# Nanobody replacements against 3-hydroxyanthranilic acid dioxygenase

Target, 3-hydroxyanthranilic acid dioxygenase from Haploplasma: MKLIETYEYNNEGYLKLFSYKEWRIAMLNYIDELDINNINHVEAHQETDEVFVLLEGKCQMILYCSERSEFEIVNLEKNKIYNIPSGVYHNHTLSNDAKVLIVEQENTDSLNSIRKYFTTEEKQKLYEIWRIKNEV

Starting nanobody binder, numbered sequentially along its chain: QVKLQQSGGGLVQPGGSLRLSCAASESIRRYHYVGWYRQAPGNQRELVATINVIGITDYADSVKGRFTISRDNAKNTVYLQMNNLEPGDTAVYYCNLRRQIGPHDHIDYWGQGTQVTVSS

Predicted structure:
Amino acid sequence: MKLIETYEYNNEGYLKLFSYKEWRIAMLNYIDELDINNINHVEAHQETDEVFVLLEGKCQMILYCSERSEFEIVNLEKNKIYNIPSGVYHNHTLSNDAKVLIVEQENTDSLNSIRKYFTTEEKQKLYEIWRIKNEV
Amino acid sequence: QVKLQQSGGGLVQPGGSLRLSCAASESIRRYHYVGWYRQAPGNQRELVATINVIGITDYADSVKGRFTISRDNAKNTVYLQMNNLEPGDTAVYYCNLRRQIGPHDHIDYWGQGTQVTVSS
């Protein structure tokens, strides 16, 4: 019996590493579909908060307030724990070297989540906010 | 797009064994999960077994101890060894490759299915 279990994941995209009771622990790394130009929706989870911890590189959380129809981008910082409360629309975009730890409820899926796809106008607004935030 | 060619399956008596194969047209290491699902008439498609890119397996409770998933990365092939088959294992079996983009964002590629029939 091992006294300590070790997990790592260094390839692209998302991989669940393990679960305990209701919680799953996963790694999110860069994958082309998370480039800003390929982000076309946000999603809200009805039954879980979702925790993000930036380990390497850069991660920008995309947040959407449905009451105001407004986007917000938050640049994650290392040494901080970010919790997305249940019901909050979000997505993310990553730098090529990003590694992000994610914690959320194990059974979270499309059945307990709501997805909002962007209109052309909303996509344009998001890109302008992103461009200003990145000063490029 | 990846193409999946399934083989194996057929008719077998209870207690018998079958081995399913699924050959991919590209490296299966590009996929976060590879596995097998099945669907009996009137039922939803259900998970049978998966193996993820770092070698962790997951089995449906109904097949644990009887079925074994494996892969051969050099041949880009996924296998399901099915032992001690029961009439309740009768279904169309589907090979699946999953590319996991985010926690709830994935792309599935499916084989065409193969019939497994356990008659008694």

All structures and binding effects here are predicted from modelled interfaces, not measured.

## p.Asn52Thr + p.Pro103Ser

Would these replacements strengthen the binder's grip on the target? Yes, predicted binding strengthens, and this mutant becomes the running best.

In CDR2, Thr52 rests on target Leu15 as asparagine did. In CDR3, Ser103 keeps proline's contact with target Tyr14 but leaves target Ile102. Removing the ring may let the loop resettle, since binder His104 switches a hydrogen bond from target Glu104 to Glu43.

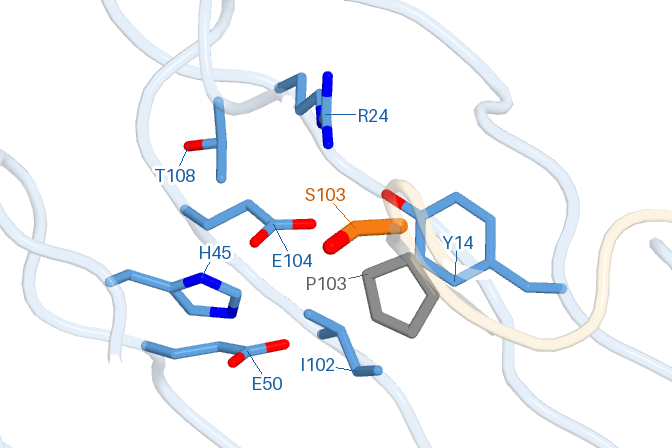
Position 103 before (gray) and after (orange) p.Pro103Ser, with target residues including Tyr14 and Ile102 in blue. These views use one predicted model apiece and draw its polar contacts as dashes; the text goes by what most predictions agree on, which may be fewer bonds.

## p.Val53Ile + p.Gly102Ser

Does this pair improve recognition of the target? Yes, modelled recognition improves, and both replacements carry forward.

The longer Ile53 keeps valine's contact with target Tyr9 and also reaches Asn11. Ser102 only grazes the target, as glycine did, but neighboring Ser103 gains a hydrogen bond to target Glu50. Either replacement could be responsible.

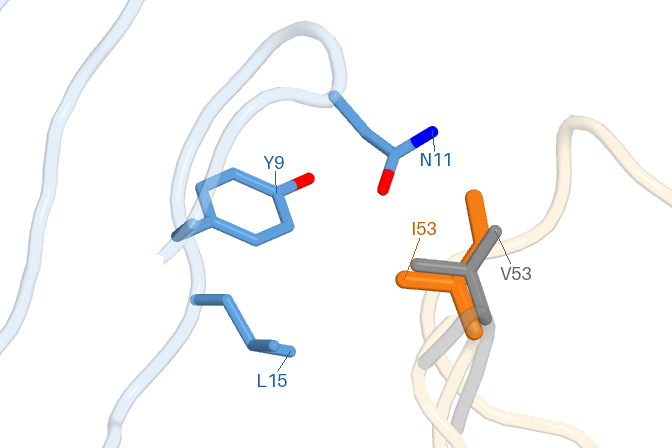
p.Val53Ile beside target Tyr9, Asn11 and Leu15.

## p.Thr52Tyr + p.Ile53Thr

Say we engineer these into the binder: gain, loss, or no real change? A predicted loss, so the running best stands.

Tyr52 merely brushes target Leu15, where threonine packed, and Thr53 trades target Asn11 for Leu15. The ring may fit poorly here, or the smaller, more polar residue 53 may cover the surface less well.

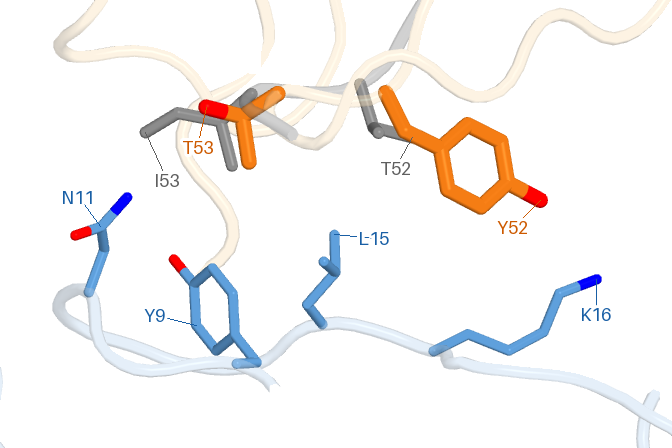
p.Thr52Tyr + p.Ile53Thr near target Tyr9, Asn11, Leu15 and Lys16.

## p.Tyr33Phe + p.Ser102Arg

Do these strengthen the binder's hold? No, computed binding gets weaker, and neither is kept.

Phe33 in CDR1 preserves the contact with target Leu15. Arg102 reaches much further than serine, forming a salt bridge with target Glu43 and hydrogen bonds to Asn91 and the His90 backbone. However, binder Ser103 and His104 lose their bonds to target Glu50 and His45, respectively, suggesting that arginine displaces its neighbors.

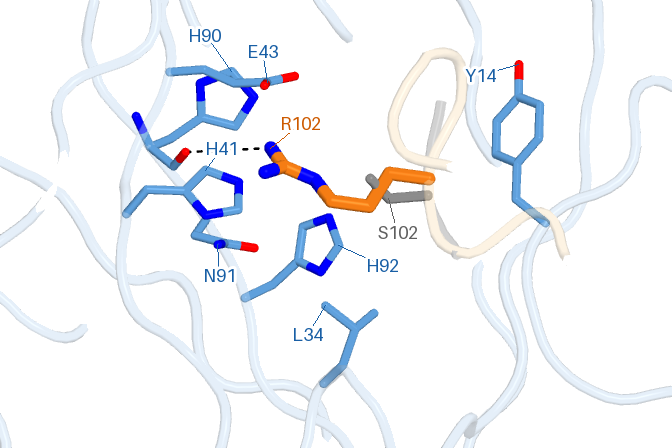
p.Ser102Arg among target Leu34, Glu43, His90, Asn91 and His92.

## p.Ile101Ala + p.Ser102Tyr

Would this pair tighten the grip? No, the predicted grip weakens, leaving the running best unchanged.

Ala101 retains target Ile31 and Glu33 but, unlike isoleucine, falls short of Leu34. Tyr102 takes up that contact and hydrogen-bonds to target Asn91. The binder's bonds to target Glu50 and His45 again disappear, so bulk at 102 may cost more than it adds.

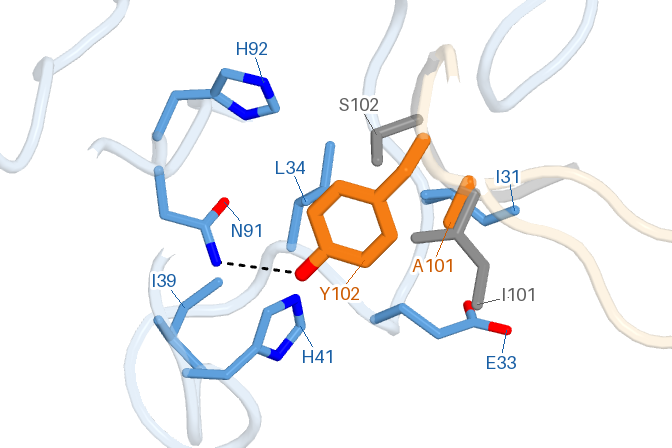
p.Ile101Ala + p.Ser102Tyr with target Ile31, Leu34, His41 and Asn91.

## p.His32Gln + p.His104Thr

Does this mutant recognize the target better? Yes, recognition is predicted to improve, making it the running best.

Gln32 keeps the hydrogen bond to the target's Glu12 backbone but drops the one to Tyr9. Thr104 still bonds to target Glu43 and adds packing against Thr108, while giving up bonds to His45 and Arg115. Binder Ser103 now bonds to target His45 instead of Glu50. The compact threonine may suit this polar site, though its effect is not isolated.

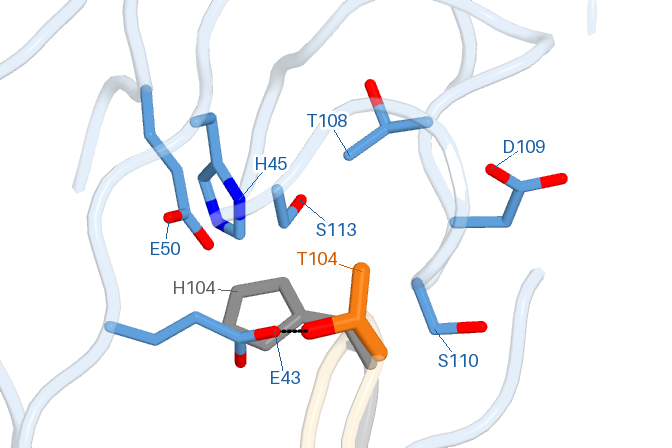
p.His104Thr near target Glu43, His45, Thr108 and Asp109.

## p.Tyr33Lys + p.Ile54His

With these in place, does binding gain, lose or stay put? The prediction is a large loss, and both are discarded.

Lys33 loses tyrosine's contact with target Leu15, while His54 keeps Leu15 but releases target Tyr9. Binder Thr52 also leaves Leu15, and CDR3 loses contacts with target His45. Charged and polar side chains probably suit this hydrophobic patch poorly.

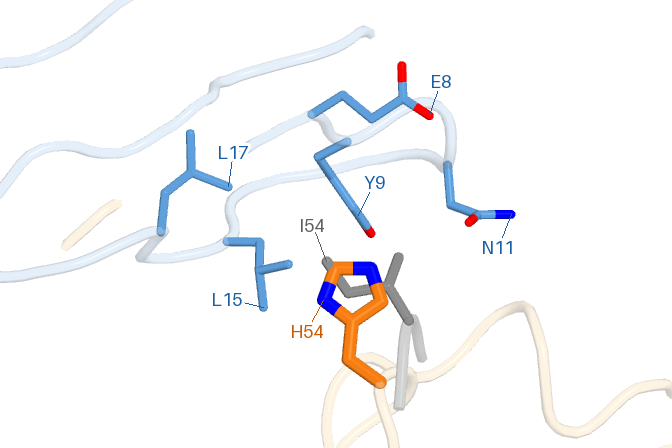
p.Ile54His beside target Tyr9 and Leu15.

## p.Arg99Asn + p.Ser102Arg

Does this combination give a firmer hold? No, modelled binding weakens, so the running best remains.

Arg99 in CDR3 forms salt bridges with target Glu12 and Glu33, which short, neutral asparagine cannot replace. Arg102 pairs with target Glu43 but lies near the like-charged Arg115. Both changes plausibly hurt.

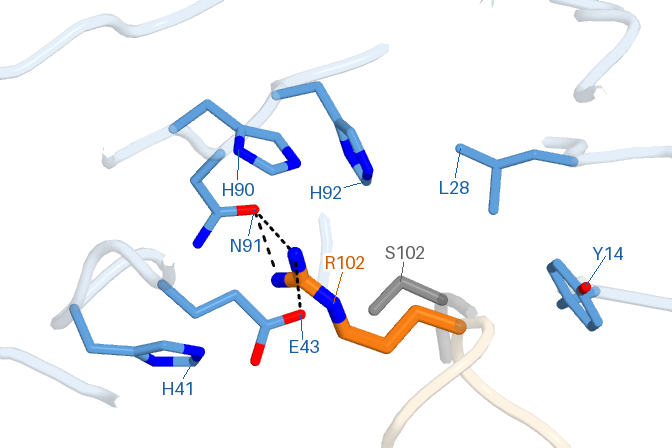
p.Ser102Arg near target Glu43, Asn91 and His92.

## p.Arg30Lys + p.Tyr33Leu

Would these strengthen the grip? No, predicted binding stays roughly where it was, and neither is adopted.

Lys30 only skims target Glu12, like arginine before it. Leu33 loses steady contact with target Leu15, so that contact appears dispensable. The earlier large loss therefore more likely involves lysine's charge or His54.

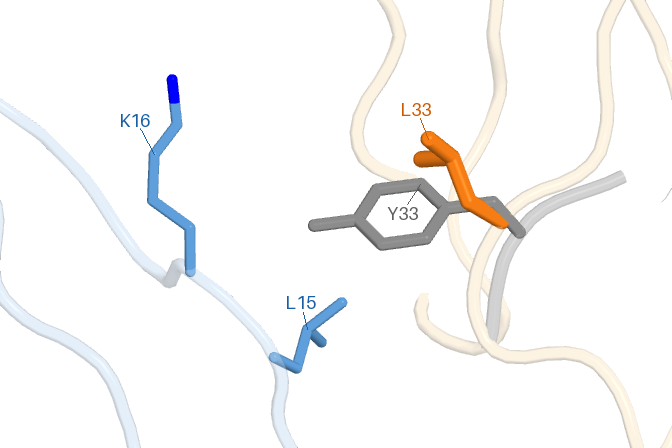
p.Tyr33Leu near target Leu15 and Lys16.

## p.Arg99Gln + p.Ile101Leu

Is recognition improved by this pair? No, computed recognition worsens sharply, and the mutant is set aside.

Gln99 still packs against target Ile31 but forfeits the salt bridges. Leu101, although the same size as isoleucine, misses target Leu34. Binder residues 103 and 104 also lose contacts with target His45, hinting that charge and shape here help position the loop.

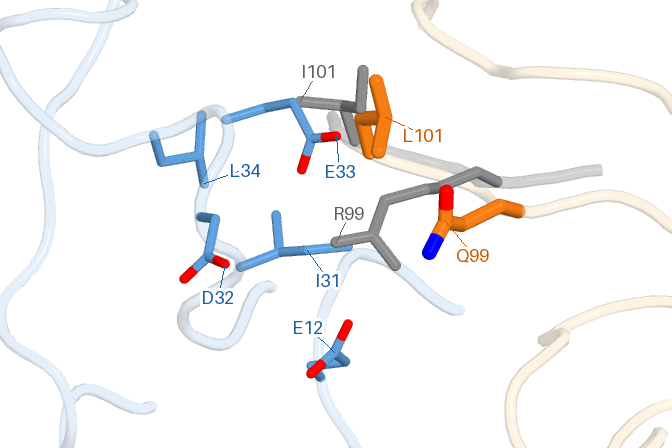
p.Arg99Gln + p.Ile101Leu facing target Glu12, Ile31, Glu33 and Leu34.

## p.Ser102Thr + p.Thr104His

Suppose we make these replacements: gain, loss, or little change? A modelled loss, so Ser102 and Thr104 stay.

Thr102 gains packing against target Leu34. His104 keeps the bond to target Glu43 but lacks threonine's contacts with His45 and Thr108, and CDR2 loosens from target Tyr9 and Asn11. This fits a preference for small residues at both positions without separating them.

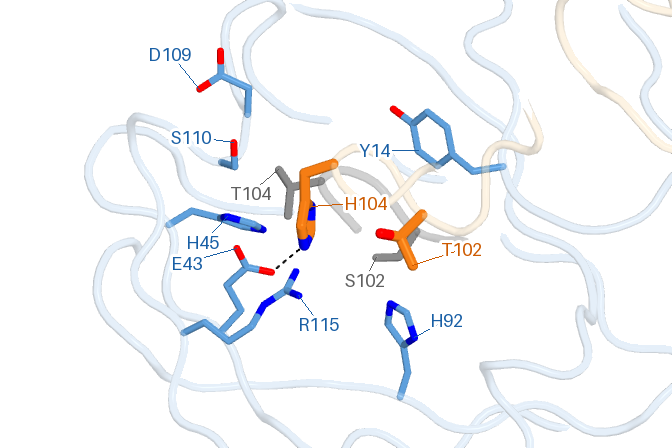
p.Ser102Thr + p.Thr104His near target Glu43, His45 and Asp109.

## p.Ile56Phe + p.Ser103Thr

Do these help the binder hold on? No, predicted binding is about the same, and the running best stands.

Phe56 in CDR2 packs against target Tyr7, whereas isoleucine only grazed Leu17. Thr103 exchanges serine's hydrogen bonds to target Arg24 and His45 for bonds to Glu50 and Glu104. This polar site seems to offer a small hydroxyl side chain alternative partners.

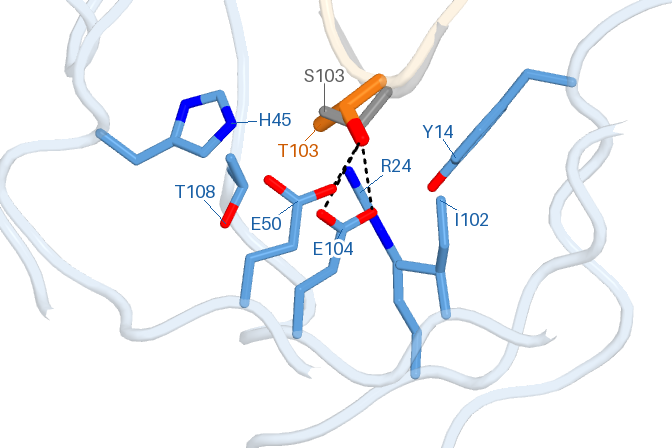
p.Ser103Thr among target Tyr14, Arg24, His45, Glu50 and Glu104.

## p.Arg99Leu + p.Ser102Arg

Would this mutant grip more tightly? No, its computed grip is weaker, and it is dropped.

Leu99 keeps the packing against target Ile31 but cannot pair with the glutamates. Arg102 again finds target Glu43 at the price of approaching Arg115. A salt bridge there apparently does not make up for those lost at 99.

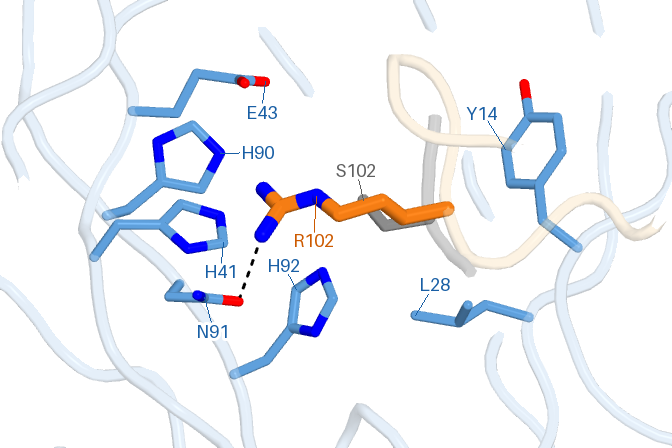
p.Ser102Arg beside target Glu43, His90 and Asn91.

## p.Arg99Lys + p.Ile101Thr

Do these confer better recognition? No, predicted recognition worsens, so neither carries forward.

Lys99 retains the salt bridge with target Glu33 but not Glu12, and Thr101 loses target Leu34. Arginine's broad charged tip may span the glutamates better than lysine's amine, though the polar threonine could share the blame.

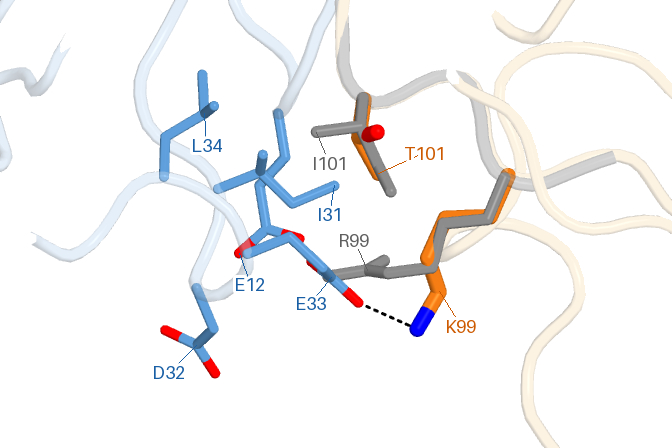
p.Arg99Lys + p.Ile101Thr near target Glu12, Ile31, Glu33 and Leu34.

## p.Arg29Ser + p.Arg30Asn

Say we introduce these: gain, loss, or no real change? No real change is predicted, and the running best is retained.

CDR1 position 29 has no stable target contact before or after, and position 30 loses only a glancing one with target Glu12. These arginines seem to contribute little.

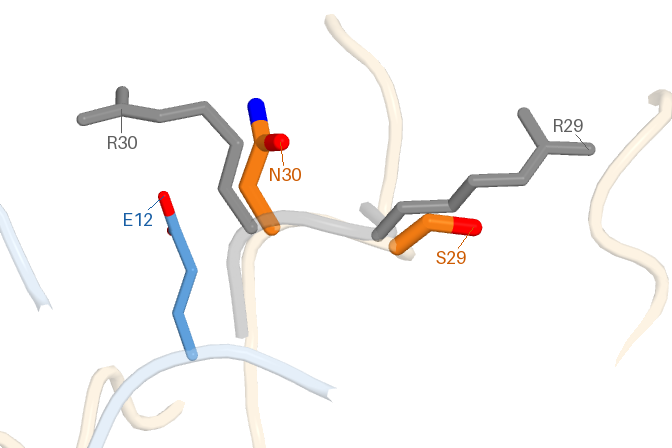
p.Arg29Ser + p.Arg30Asn with target Glu12.

## p.Gln100Phe + p.Ile101Met

Does this pair strengthen the hold? No, modelled binding gets weaker, and both are rejected.

Phe100 keeps the packing and backbone hydrogen bond with target Tyr14. Met101 touches target Ile31, Glu33 and Leu34 just as isoleucine does. The contacts do not explain this loss.

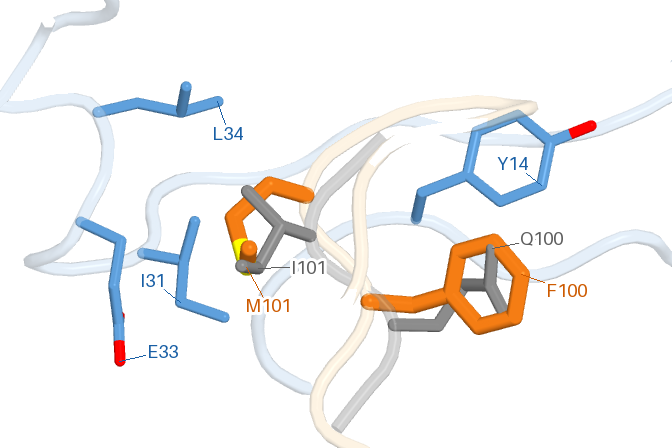
p.Gln100Phe + p.Ile101Met beside target Tyr14, Ile31, Glu33 and Leu34.

## p.Gln100Asn + p.Asp105Tyr

Would these improve the grip? No, computed binding hardly changes, so the running best stays.

Asn100 preserves the backbone pairing with target Tyr14 and swaps packing for a further hydrogen bond. Tyr105 packs against target His41 and Arg115, replacing aspartate's hydrogen bond and salt bridge. The exchanges may roughly balance.

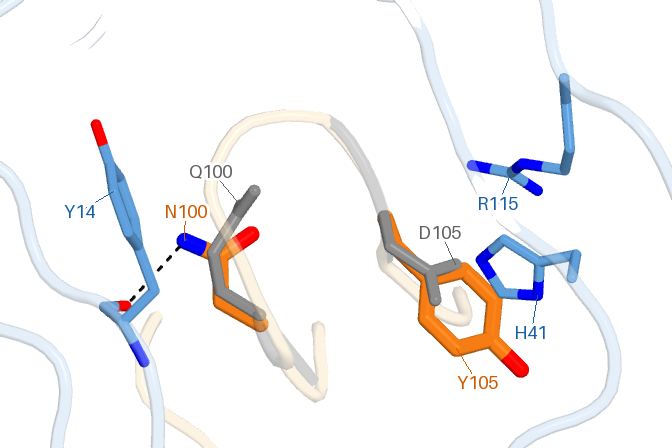
p.Gln100Asn + p.Asp105Tyr with target Tyr14, His41 and Arg115.

## p.Ser102Ile + p.Ser103Trp

Does recognition improve with these replacements? No, it is predicted to worsen, and both serines remain.

Ile102 packs against target Leu34, while binder Ile101 loses that contact. Trp103 lies against target Tyr14 and Arg24 and bonds to the Thr108 backbone, but gives up serine's bonds to Arg24 and His45. The added bulk probably crowds the loop.

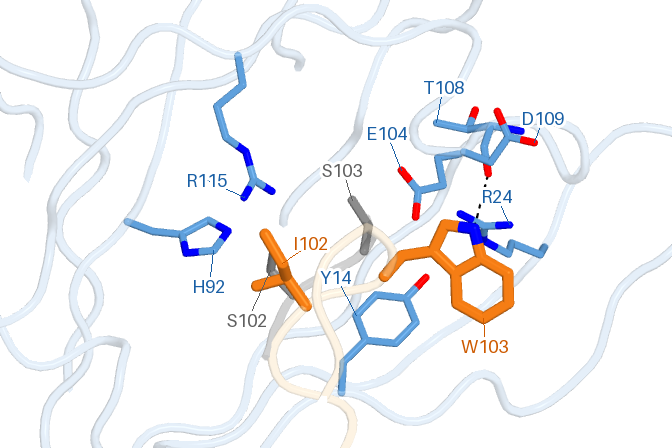
p.Ser102Ile + p.Ser103Trp near target Tyr14, Arg24 and Thr108.

## What the target wants from a binder

The best design overall carries p.His32Gln + p.Asn52Thr + p.Val53Ile + p.Gly102Ser + p.Pro103Ser + p.His104Thr. It has a confidently modelled interface and is predicted to bind far better than the starting nanobody.

Its sequence is: QVKLQQSGGGLVQPGGSLRLSCAASESIRRYQYVGWYRQAPGNQRELVATITIIGITDYADSVKGRFTISRDNAKNTVYLQMNNLEPGDTAVYYCNLRRQISSTDHIDYWGQGTQVTVSS

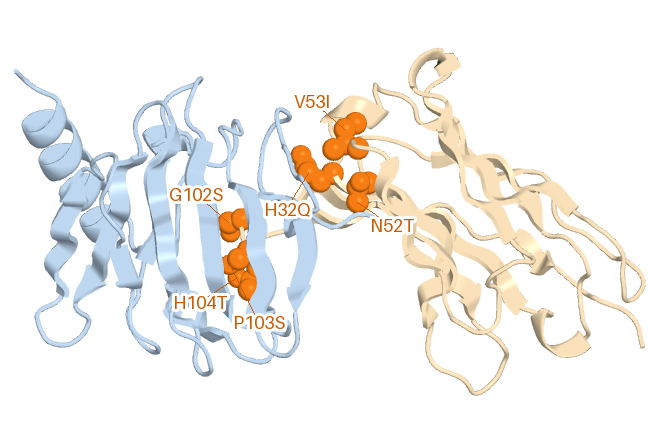
The final complex, with the target pale blue, the binder pale orange and side chains that differ from the start as orange spheres.

Because replacements come in pairs, individual preferences are inferences. In CDR3, the predictions favor Arg99 bridging target Glu12 and Glu33, a backbone at 100 paired with target Tyr14, and Ile101 against target Ile31 and Leu34. They favor small hydroxyl side chains next: serine at 102, serine or threonine at 103, and threonine at 104, the latter positions facing the polar site around target Glu43 and His45.

Around target Tyr9 and Leu15, they favor a compact Thr52 and hydrophobic isoleucines at 53 and 54, with Gln32 bonding to the nearby target Glu12 backbone. Binder positions 29, 30, 56 and 105 appear more tolerant.

The predictions argue against replacing Arg99 or Ile101, enlarging residue 102, placing large rings at 52 or 103, and adding charge or polarity at 33 and 54. Extra contacts are no guarantee of stronger predicted binding, especially when neighboring residues lose theirs.